Client: The target is a GDSL esterase/lipase from asterids, possibly just one domain of it: MIRLGAIRIVVPGNFRFGCFPIFLTSFSSLAFDDLGCLTALNELAVFQNSCLQGALGSLGNILTLSYSADFLSVVRRATFLGFDQRSLLKTCCGIGEPYNNNGNRSCGSPGVPVCPNPAQYIHWDGIHWTQEAYRHIPEILISDILSKIQCVW

The starting design is an 83-residue minibinder: MLKFNGFRIIIAPYKLNGIKGELIVIFPKNGPFISAEETYERFGFNEEAYSEEEKKKILEQLLAPEEFFELFEKRLKEELEKL

Computed backbone of the complex, before any changes:
């Protein structure tokens, strides 16, 4: 049984960025997963997180917890969190089908609209989340941290 | 909260099963979890695509990085107190 009460280190992991509209627009010829996200880019993020966990775990004498800030946890819970199911992979500020993202006509450019209800969108402009989406990340991280520190073996 | 070379470090005491410990959360500068501001800086501004006015409008829609980290630290410590 590992002794509790010394030091615990948490390093939040990579985003699963295969769901970002800027990458969905740029790499539309790659394979997509069940959520419509780019499988290869999400697998890269998982691999990077595994490498981080391995590196941190080698530090000895410090119980290290490494986990992904689970971007997909927000996406998979989107309707429960109040986001519009039809806009999960679309930007609020942008233009162009199918992700409302066009690299030649970016958010803030003349004639590029902003959606009427940003709080119902996860993605702001294809590379940033909305304030509402970011507001949920602390609770997801804290819940996972509490679960893991209480699951000491 | 400590800031060091762009890293943000939160040290939060906790007590689990009567045993005291410390939780250390390290947010890397360019790491896997990035703030809205860092996301914006890393991925956002093509200087040729945005005027200063457009940049200001974009920033108004982002959670400020300090607000995120302050919220996280506050909520983490509150939840740890419940253990």
């Amino acid at each position: 049984m590992i002794r509790l009460g010394a030091i615990r280190i948490v390093v939040p992991g990579n985003f699963r960025f295969g769901c970002f509209p800027i990458f969905l627009t740029s790499f539309s010829s790659l394979a997509f997963d069940d959520l419509g996200c780019l499988t290869a880019l999400n697998e890269l993020a998982v691999f990077q997180n595994s490498c981080l966990q391995g590196a941190l775990g080698s530090l000895g004498n410090i119980l290290t917890l490494s986990y992904s800030a689970d971007f997909l946890s927000v996406v998979r819970r989107a309707t429960f969190l109040g986001f519009d199911q039809r806009s999960l992979l679309k930007t609020c500020c942008g233009i162009g089908e199918p992700y409302n993202n066009n690299g030649n006509r970016s958010c803030g450019s003349p004639g590029v609209p902003v959606c009427p209800n940003p709080a119902q969108y996860i993605h702001w402009d294809g590379i940033h989340w909305t304030q509402e989406a970011y507001r949920h990340i602390p609770e997801i991280l804290i819940s996972d941290i509490l679960s893991k520190i209480q699951c000491v073996w | 909260m400590l800031k060091f070379n762009g890293f943000r470090i939160i040290i939060a005491p906790y007590k689990l099963n009567g045993i005291k410990g410390e939780l250390i959360v390290i947010f890397p500068k360019n790491g896997p979890f990035i703030s809205a501001e860092e996301t914006y800086e890393r991925f956002g501004f093509n200087e040729e695509a945005y005027s200063e006015e457009e940049k200001k409008k974009i920033l108004e829609q982002l959670l400020a990085p300090e607000e995120f980290f302050e919220l996280f630290e506050k909520r983490l410590k509150e939840e740890l107190e419940k253990l």

What does the site look like?

Consultant: Every structure and binding effect discussed here is a computed prediction, not a measurement. The binder's third strand pairs with a target strand, with Glu22, Ile24 and Ile26 making backbone hydrogen bonds along target Ala6, Arg8 and Val10. On the binder's second helix, Phe68, Leu71, Phe72 and Leu76 cover a hydrophobic target patch of Ile137, Pro138, Leu141 and Ile142, while Arg75 forms a salt bridge with target Glu139. Earlier in that helix, Leu62 rests against target Trp124 and His128.

Client: Should binder Leu23 to Trp be considered a gain-of-binding variant?

Consultant: No, it is predicted to lose binding. Leu23, on the pairing strand, lies against target Arg8 and Ile145. Tryptophan also reaches target Val10, Leu63 and Ile149, but while some contacts form elsewhere, binder Leu16 leaves target Gln150 and binder Phe33 leaves target Phe15. Accommodating the ring may cost more than it returns. The starting design remains the baseline, the best so far.

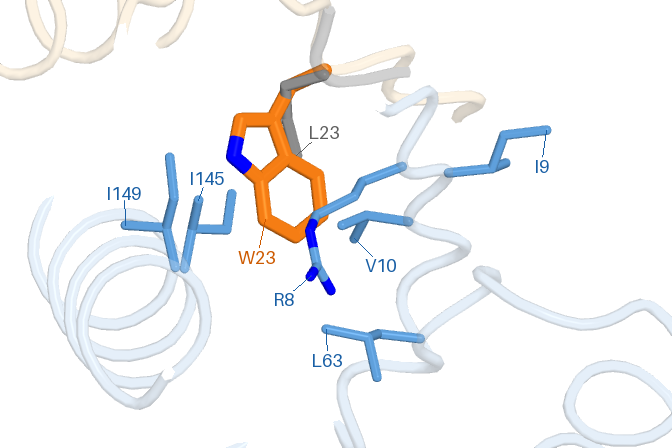
Binder Leu23 (gray) to Trp (orange), with target residues including Arg8, Val10, Ile145 and Ile149 in blue. Only one of the repeated predictions is pictured each time, with dashes for its possible hydrogen bonds; only those that persist from model to model count as bonds in the text.

Client: Say whether Ile34 to Met raises binding.

Consultant: It doesn't; predicted binding is about flat. Ile34 sits in a binder loop with no consistent target contact. The longer methionine reaches target His128, and binder Gln61 picks up target Pro118 and Gln131. The extra contacts bring no evident benefit, and the baseline keeps Ile34.

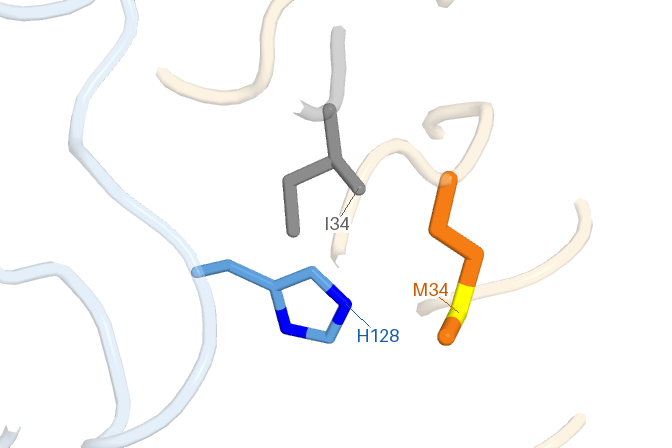
Binder Ile34 to Met beside target His128, with the old binder overlaid on the new pose.

Client: Does Glu22 to Trp make this a better binder?

Consultant: No, a far worse one in the predictions, so it is dropped. Glu22 pairs through its backbone with target Ala6 and Arg8, whereas the variant has no reliable bound arrangement. A bulky ring might disturb the strand pairing, though backbone contacts alone don't explain a side-chain preference.

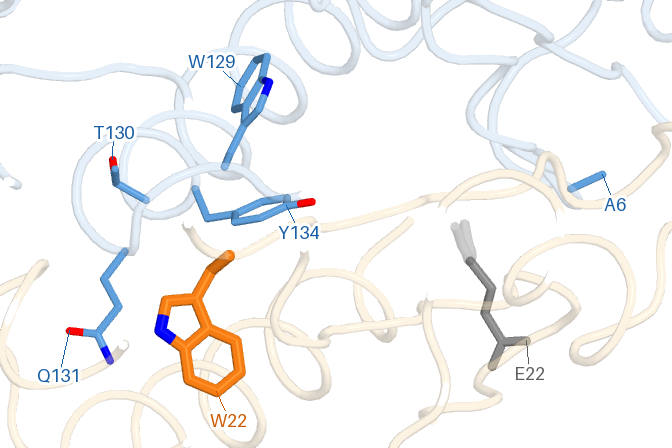
Binder Glu22 to Trp overlaid on the earlier pose, with target Ala6, Trp129, Gln131 and Tyr134.

Client: Evaluate the effect of Leu62 to Ser on affinity.

Consultant: Predicted affinity decreases sharply. Leucine lies against the rings of target Trp124 and His128, and with serine the binder cannot be placed with confidence. Serine may be too small for that surface, and it also favors helices less. The baseline is unchanged.

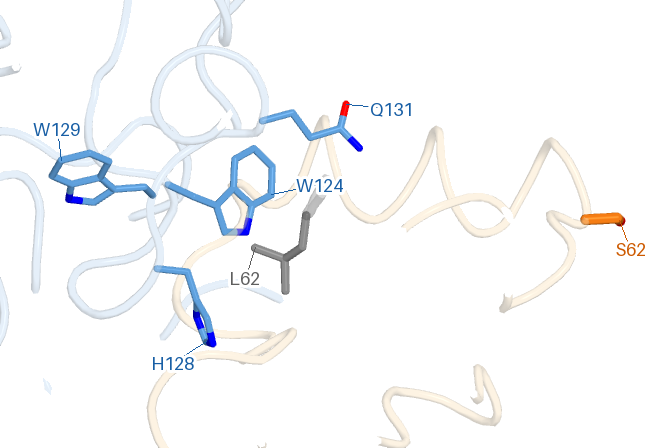
Binder Leu62 to Ser overlaid on the earlier pose, with target Trp124, His128, Trp129 and Gln131.

Client: Rate Leu23 to Lys: helps, hurts, or neutral?

Consultant: It is predicted to hurt badly, and Leu23 stays. No dependable complex emerges, but the substitution would put a positive charge where leucine meets target Arg8 and Ile145, plausibly repelling the first and suiting the second poorly. Together with the tryptophan trial, this suggests a place for a medium-sized hydrophobic side chain.

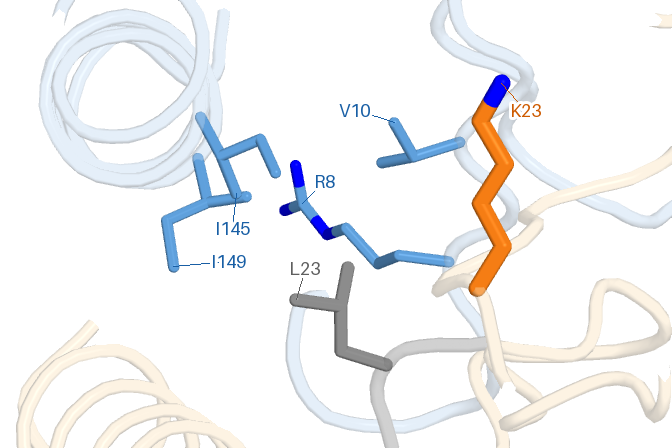
Binder Leu23 to Lys overlaid on the earlier pose, with target Arg8, Val10, Ile145 and Ile149.

Client: Does Glu54 to Ser sacrifice binding strength?

Consultant: No, modelled strength is roughly preserved. Glu54, in the second helix, only grazes target Gly108, and serine finds no lasting partner, so there seems little to lose. With no improvement, the baseline keeps glutamate.

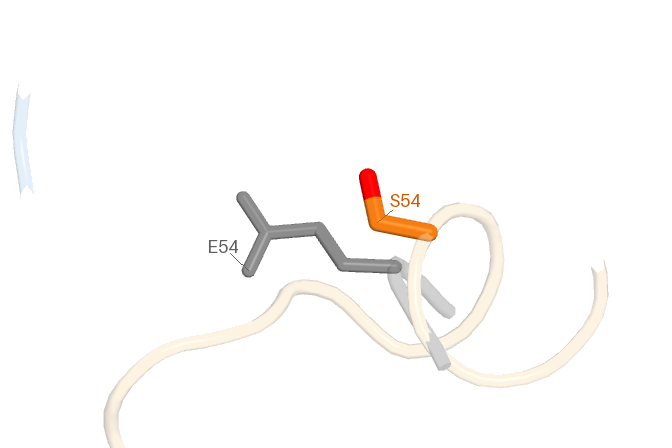
Binder Glu54 to Ser, with the old binder overlaid on the new pose and no target residue close enough to draw.

Client: Is Phe68 to Lys a gain-of-binding variant?

Consultant: No, it is expected to lose a great deal of binding. Phe68 presses from the second helix onto target Ile137 and Pro138, while the lysine variant's placement is uncertain. That nonpolar patch probably cannot compensate for burying a charge in place of an aromatic ring. Phe68 stays.

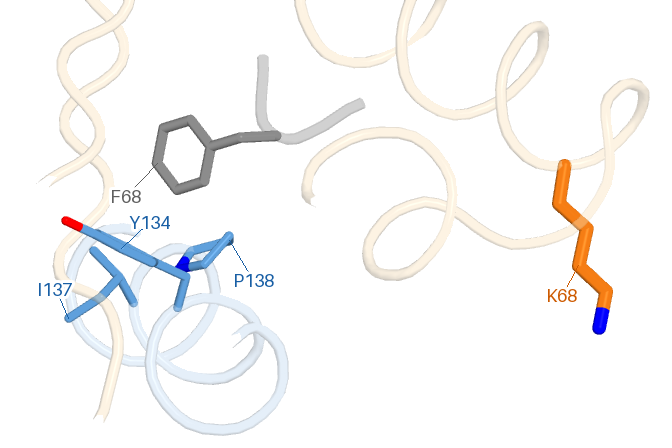
Binder Phe68 to Lys overlaid on the earlier pose, with target Tyr134, Ile137 and Pro138.

Client: Say whether Glu22 to Leu raises binding.

Consultant: It doesn't; it greatly lowers predicted binding. Where glutamate supports pairing with target Ala6 and Arg8, leucine gives no trustworthy complex. Since leucine is much smaller than tryptophan, bulk alone is an unlikely explanation, and polarity or charge may matter here. The baseline retains Glu22.

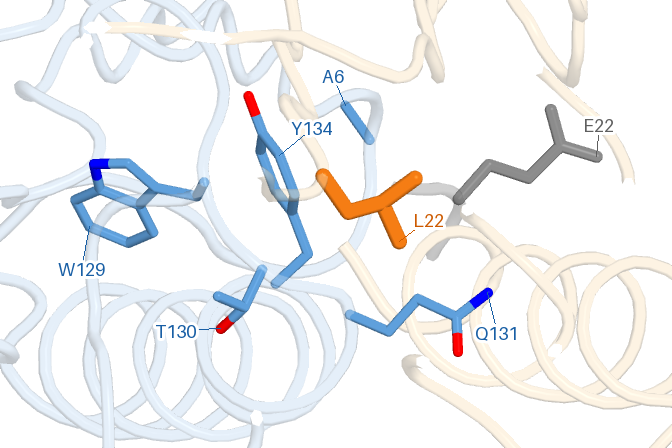
Binder Glu22 to Leu overlaid on the earlier pose, with target Ala6, Trp129, Gln131 and Tyr134.

Client: Does Val25 to Ser make this a better binder?

Consultant: No, it is predicted to be little different. Val25, on the pairing strand, contacts target Val10 and Pro12, whereas serine just brushes Val10. The neighboring backbone hydrogen bonds presumably hold the strand regardless. The substitution is not carried forward.

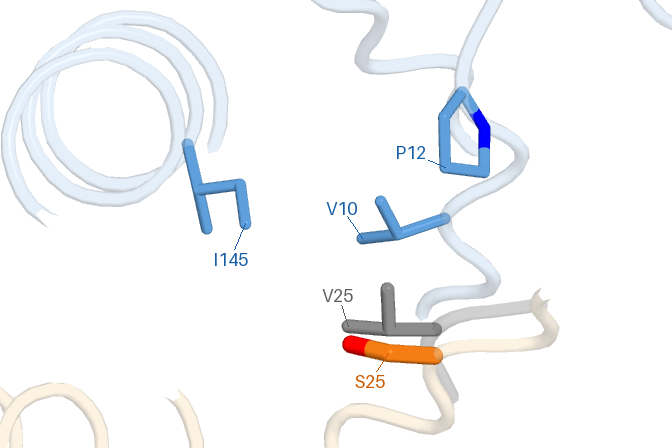
Binder Val25 to Ser, with target Val10, Pro12 and Ile145.

Client: How does Leu62 to His affect affinity?

Consultant: Predicted affinity increases, and this becomes the baseline. Leucine's packing against target Trp124 and His128 disappears, histidine makes no persistent contact, and the binder shifts, with its Thr39 leaving target His128. These contacts don't explain the gain. Unlike serine, histidine is polar while still sizable, which may suit the shifted arrangement.

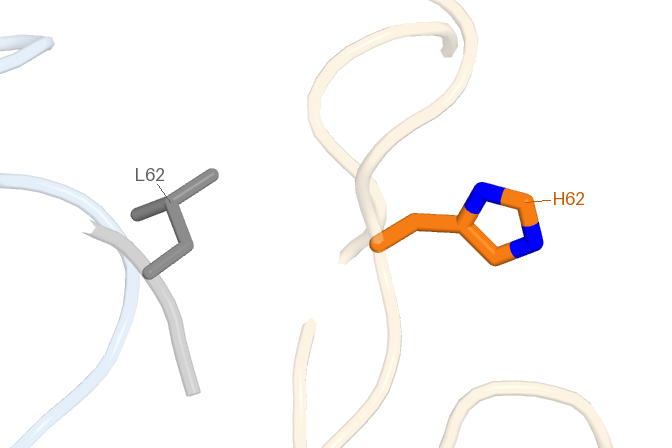
Binder Leu62 to His, with the old binder overlaid on the new pose and no target residue close enough to draw.

Client: On that baseline, rate Pro28 to Ile: helps, hurts, or neutral?

Consultant: About neutral, by prediction. This loop proline touches target Val11, and isoleucine lets go of it. As the binder shifts, its Pro32 gains target Phe20 and Trp129, while its Ile26 loses target Ile9. Gains and losses may cancel, and Pro28 stays.

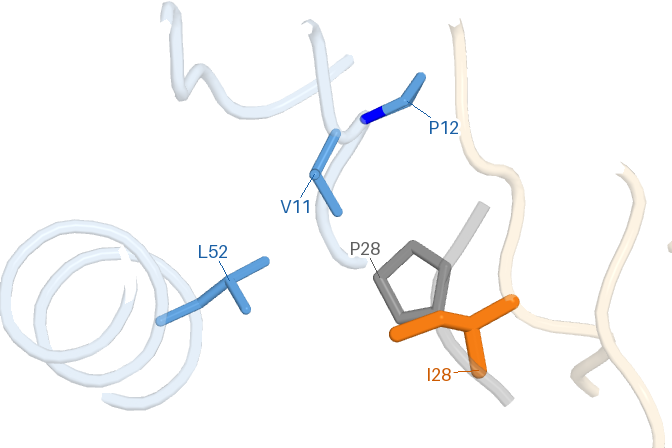
Binder Pro28 to Ile, with target Val11, Pro12 and Leu52.

Client: Does Gln61 to Met sacrifice binding strength?

Consultant: Yes, computed strength is sacrificed. In the baseline, this second-helix glutamine lies against target His128. Methionine instead meets target Pro118 and Trp124 and makes a backbone hydrogen bond with target Gln131. The richer contacts don't account for the decline; perhaps the polar amide matters. Gln61 is kept.

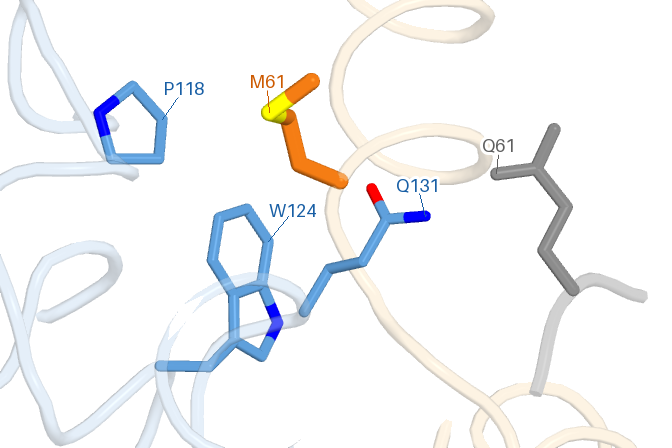
Binder Gln61 to Met with target Pro118, Trp124 and Gln131, the old binder overlaid on the new pose.

Client: Should Leu83 to Ala be considered a gain-of-binding variant?

Consultant: No, it shows a large predicted loss. Leu83, the binder's terminal residue, only skims target Leu146, Ile149 and Gln150. Alanine holds none of them, and the pose moves. Such light contacts hardly explain so large an effect, though leucine may help seat the end of the helix. It stays in the baseline.

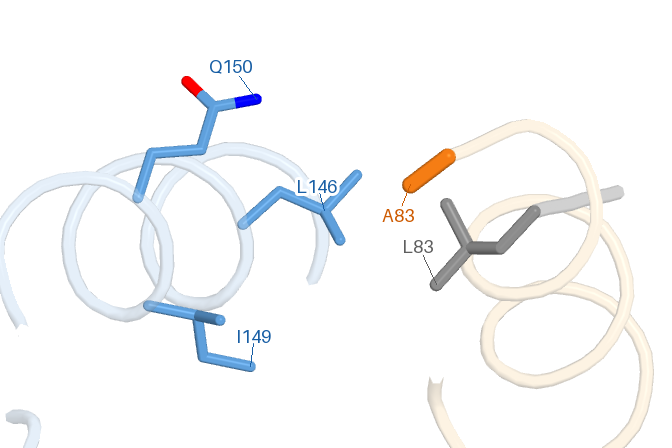
Binder Leu83 to Ala, with target Leu146, Ile149 and Gln150.

Client: Say whether Glu54 to Leu raises binding.

Consultant: It doesn't; it lowers modelled binding. In this baseline, Glu54 lightly touches target Gly103 and Asn104. Leucine settles against target Val114, and the binder shifts. Since serine is tolerated in the earlier trial, a hydrophobic group encouraging a poorer pose seems a likelier cause than the lost charge. Glu54 remains.

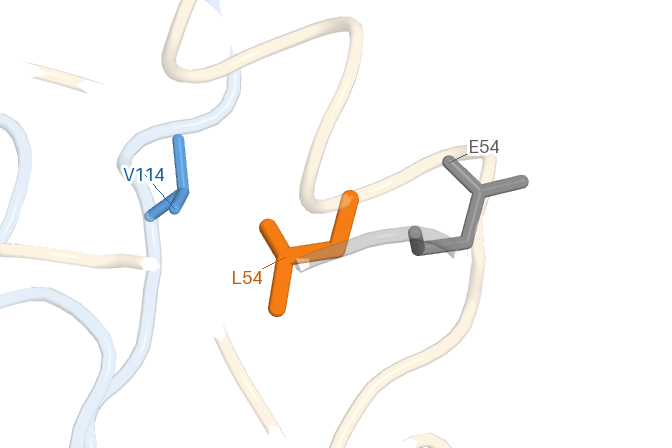
Binder Glu54 to Leu beside target Val114, with the old binder overlaid on the new pose.

Client: Does Pro65 to Ala make this a better binder?

Consultant: Yes, it is predicted to, and Ala65 joins His62 in the baseline. Both proline and alanine contact target Tyr134, but the pose changes. Binder Asn30 gains a hydrogen bond to target Asn14, and binder Pro32 meets target Trp129 and Tyr134 as binder Phe33 leaves that tyrosine. Proline constrains the backbone, so alanine may let the second helix relax and the loop seat better.

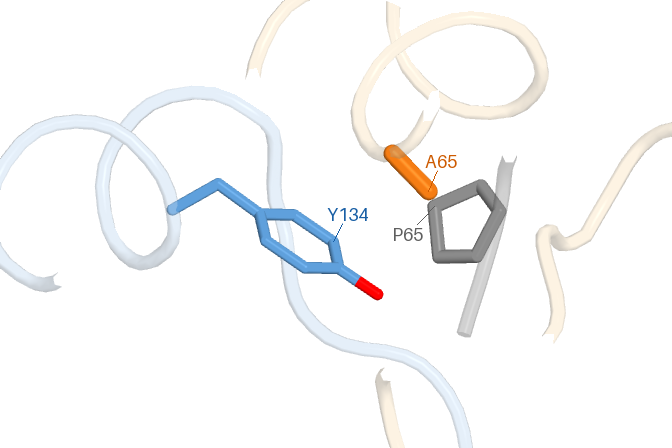
Binder Pro65 to Ala beside target Tyr134.

Client: Evaluate the effect of Ala64 to Asn on affinity.

Consultant: Expected affinity decreases steeply, so Ala64 stays. Alanine tucks against target Gln131 and Tyr134, while asparagine keeps no stable contact. Binder Asn30, Pro32 and Ala36 also lose target Asn14, Trp129 and His128, respectively. A larger, polar residue less suited to helices probably disrupts a close fit.

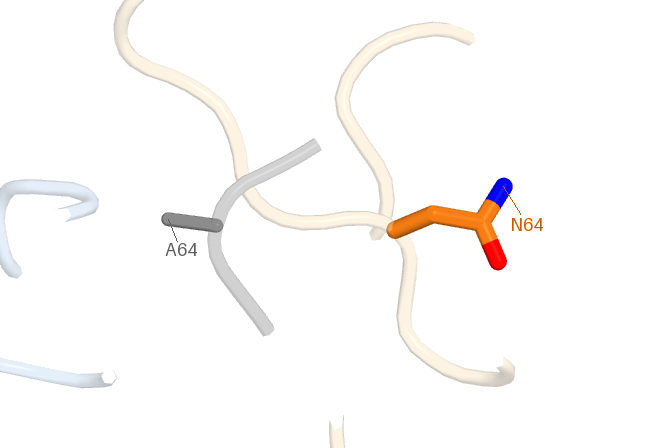
Binder Ala64 to Asn, with the old binder overlaid on the new pose and no target residue close enough to draw.

Client: Which design is best overall?

Consultant: The one carrying Leu62 to His and Pro65 to Ala: MLKFNGFRIIIAPYKLNGIKGELIVIFPKNGPFISAEETYERFGFNEEAYSEEEKKKILEQHLAAEEFFELFEKRLKEELEKL

It is predicted to bind far better than the start, with a confidently modelled interface. In this complex, binder His62 both packs against target Trp124 and hydrogen-bonds to it.

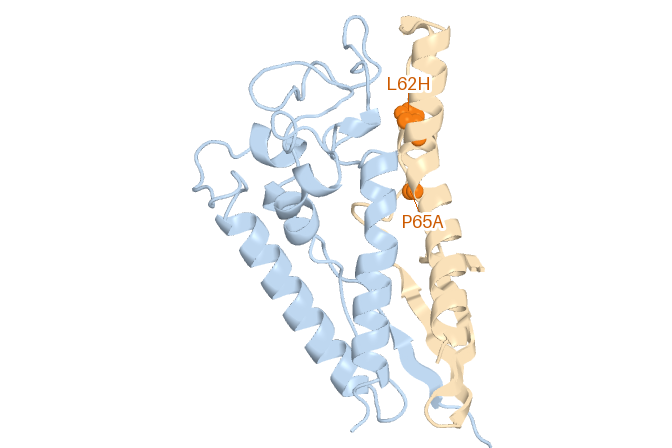
The whole final complex, with the target pale blue, the binder pale orange, and the substituted His62 and Ala65 side chains as orange spheres.

Client: What does this target want from a binder?

Consultant: The predictions favor a strand paired along target Ala6 to Val10 and a hydrophobic helix face over target Ile137 to Ile145, flanked by a salt bridge to target Glu139. On the binder's strand, they favor glutamate at 22 and a medium hydrophobic residue at 23, while 25 tolerates serine. Along the second helix, they favor glutamine at 61, histidine at 62, small alanines at 64 and 65 against target Tyr134, and phenylalanine at 68, with leucine ending the chain at 83.

They disfavor lysine at binder positions 23 and 68, tryptophan at 22 or 23, leucine at 22 or 54, methionine at 61, asparagine at 64, and small replacements at 62 or 83. Extra contacts alone are a poor guide here, because the predicted gains come with changes in how the whole binder sits.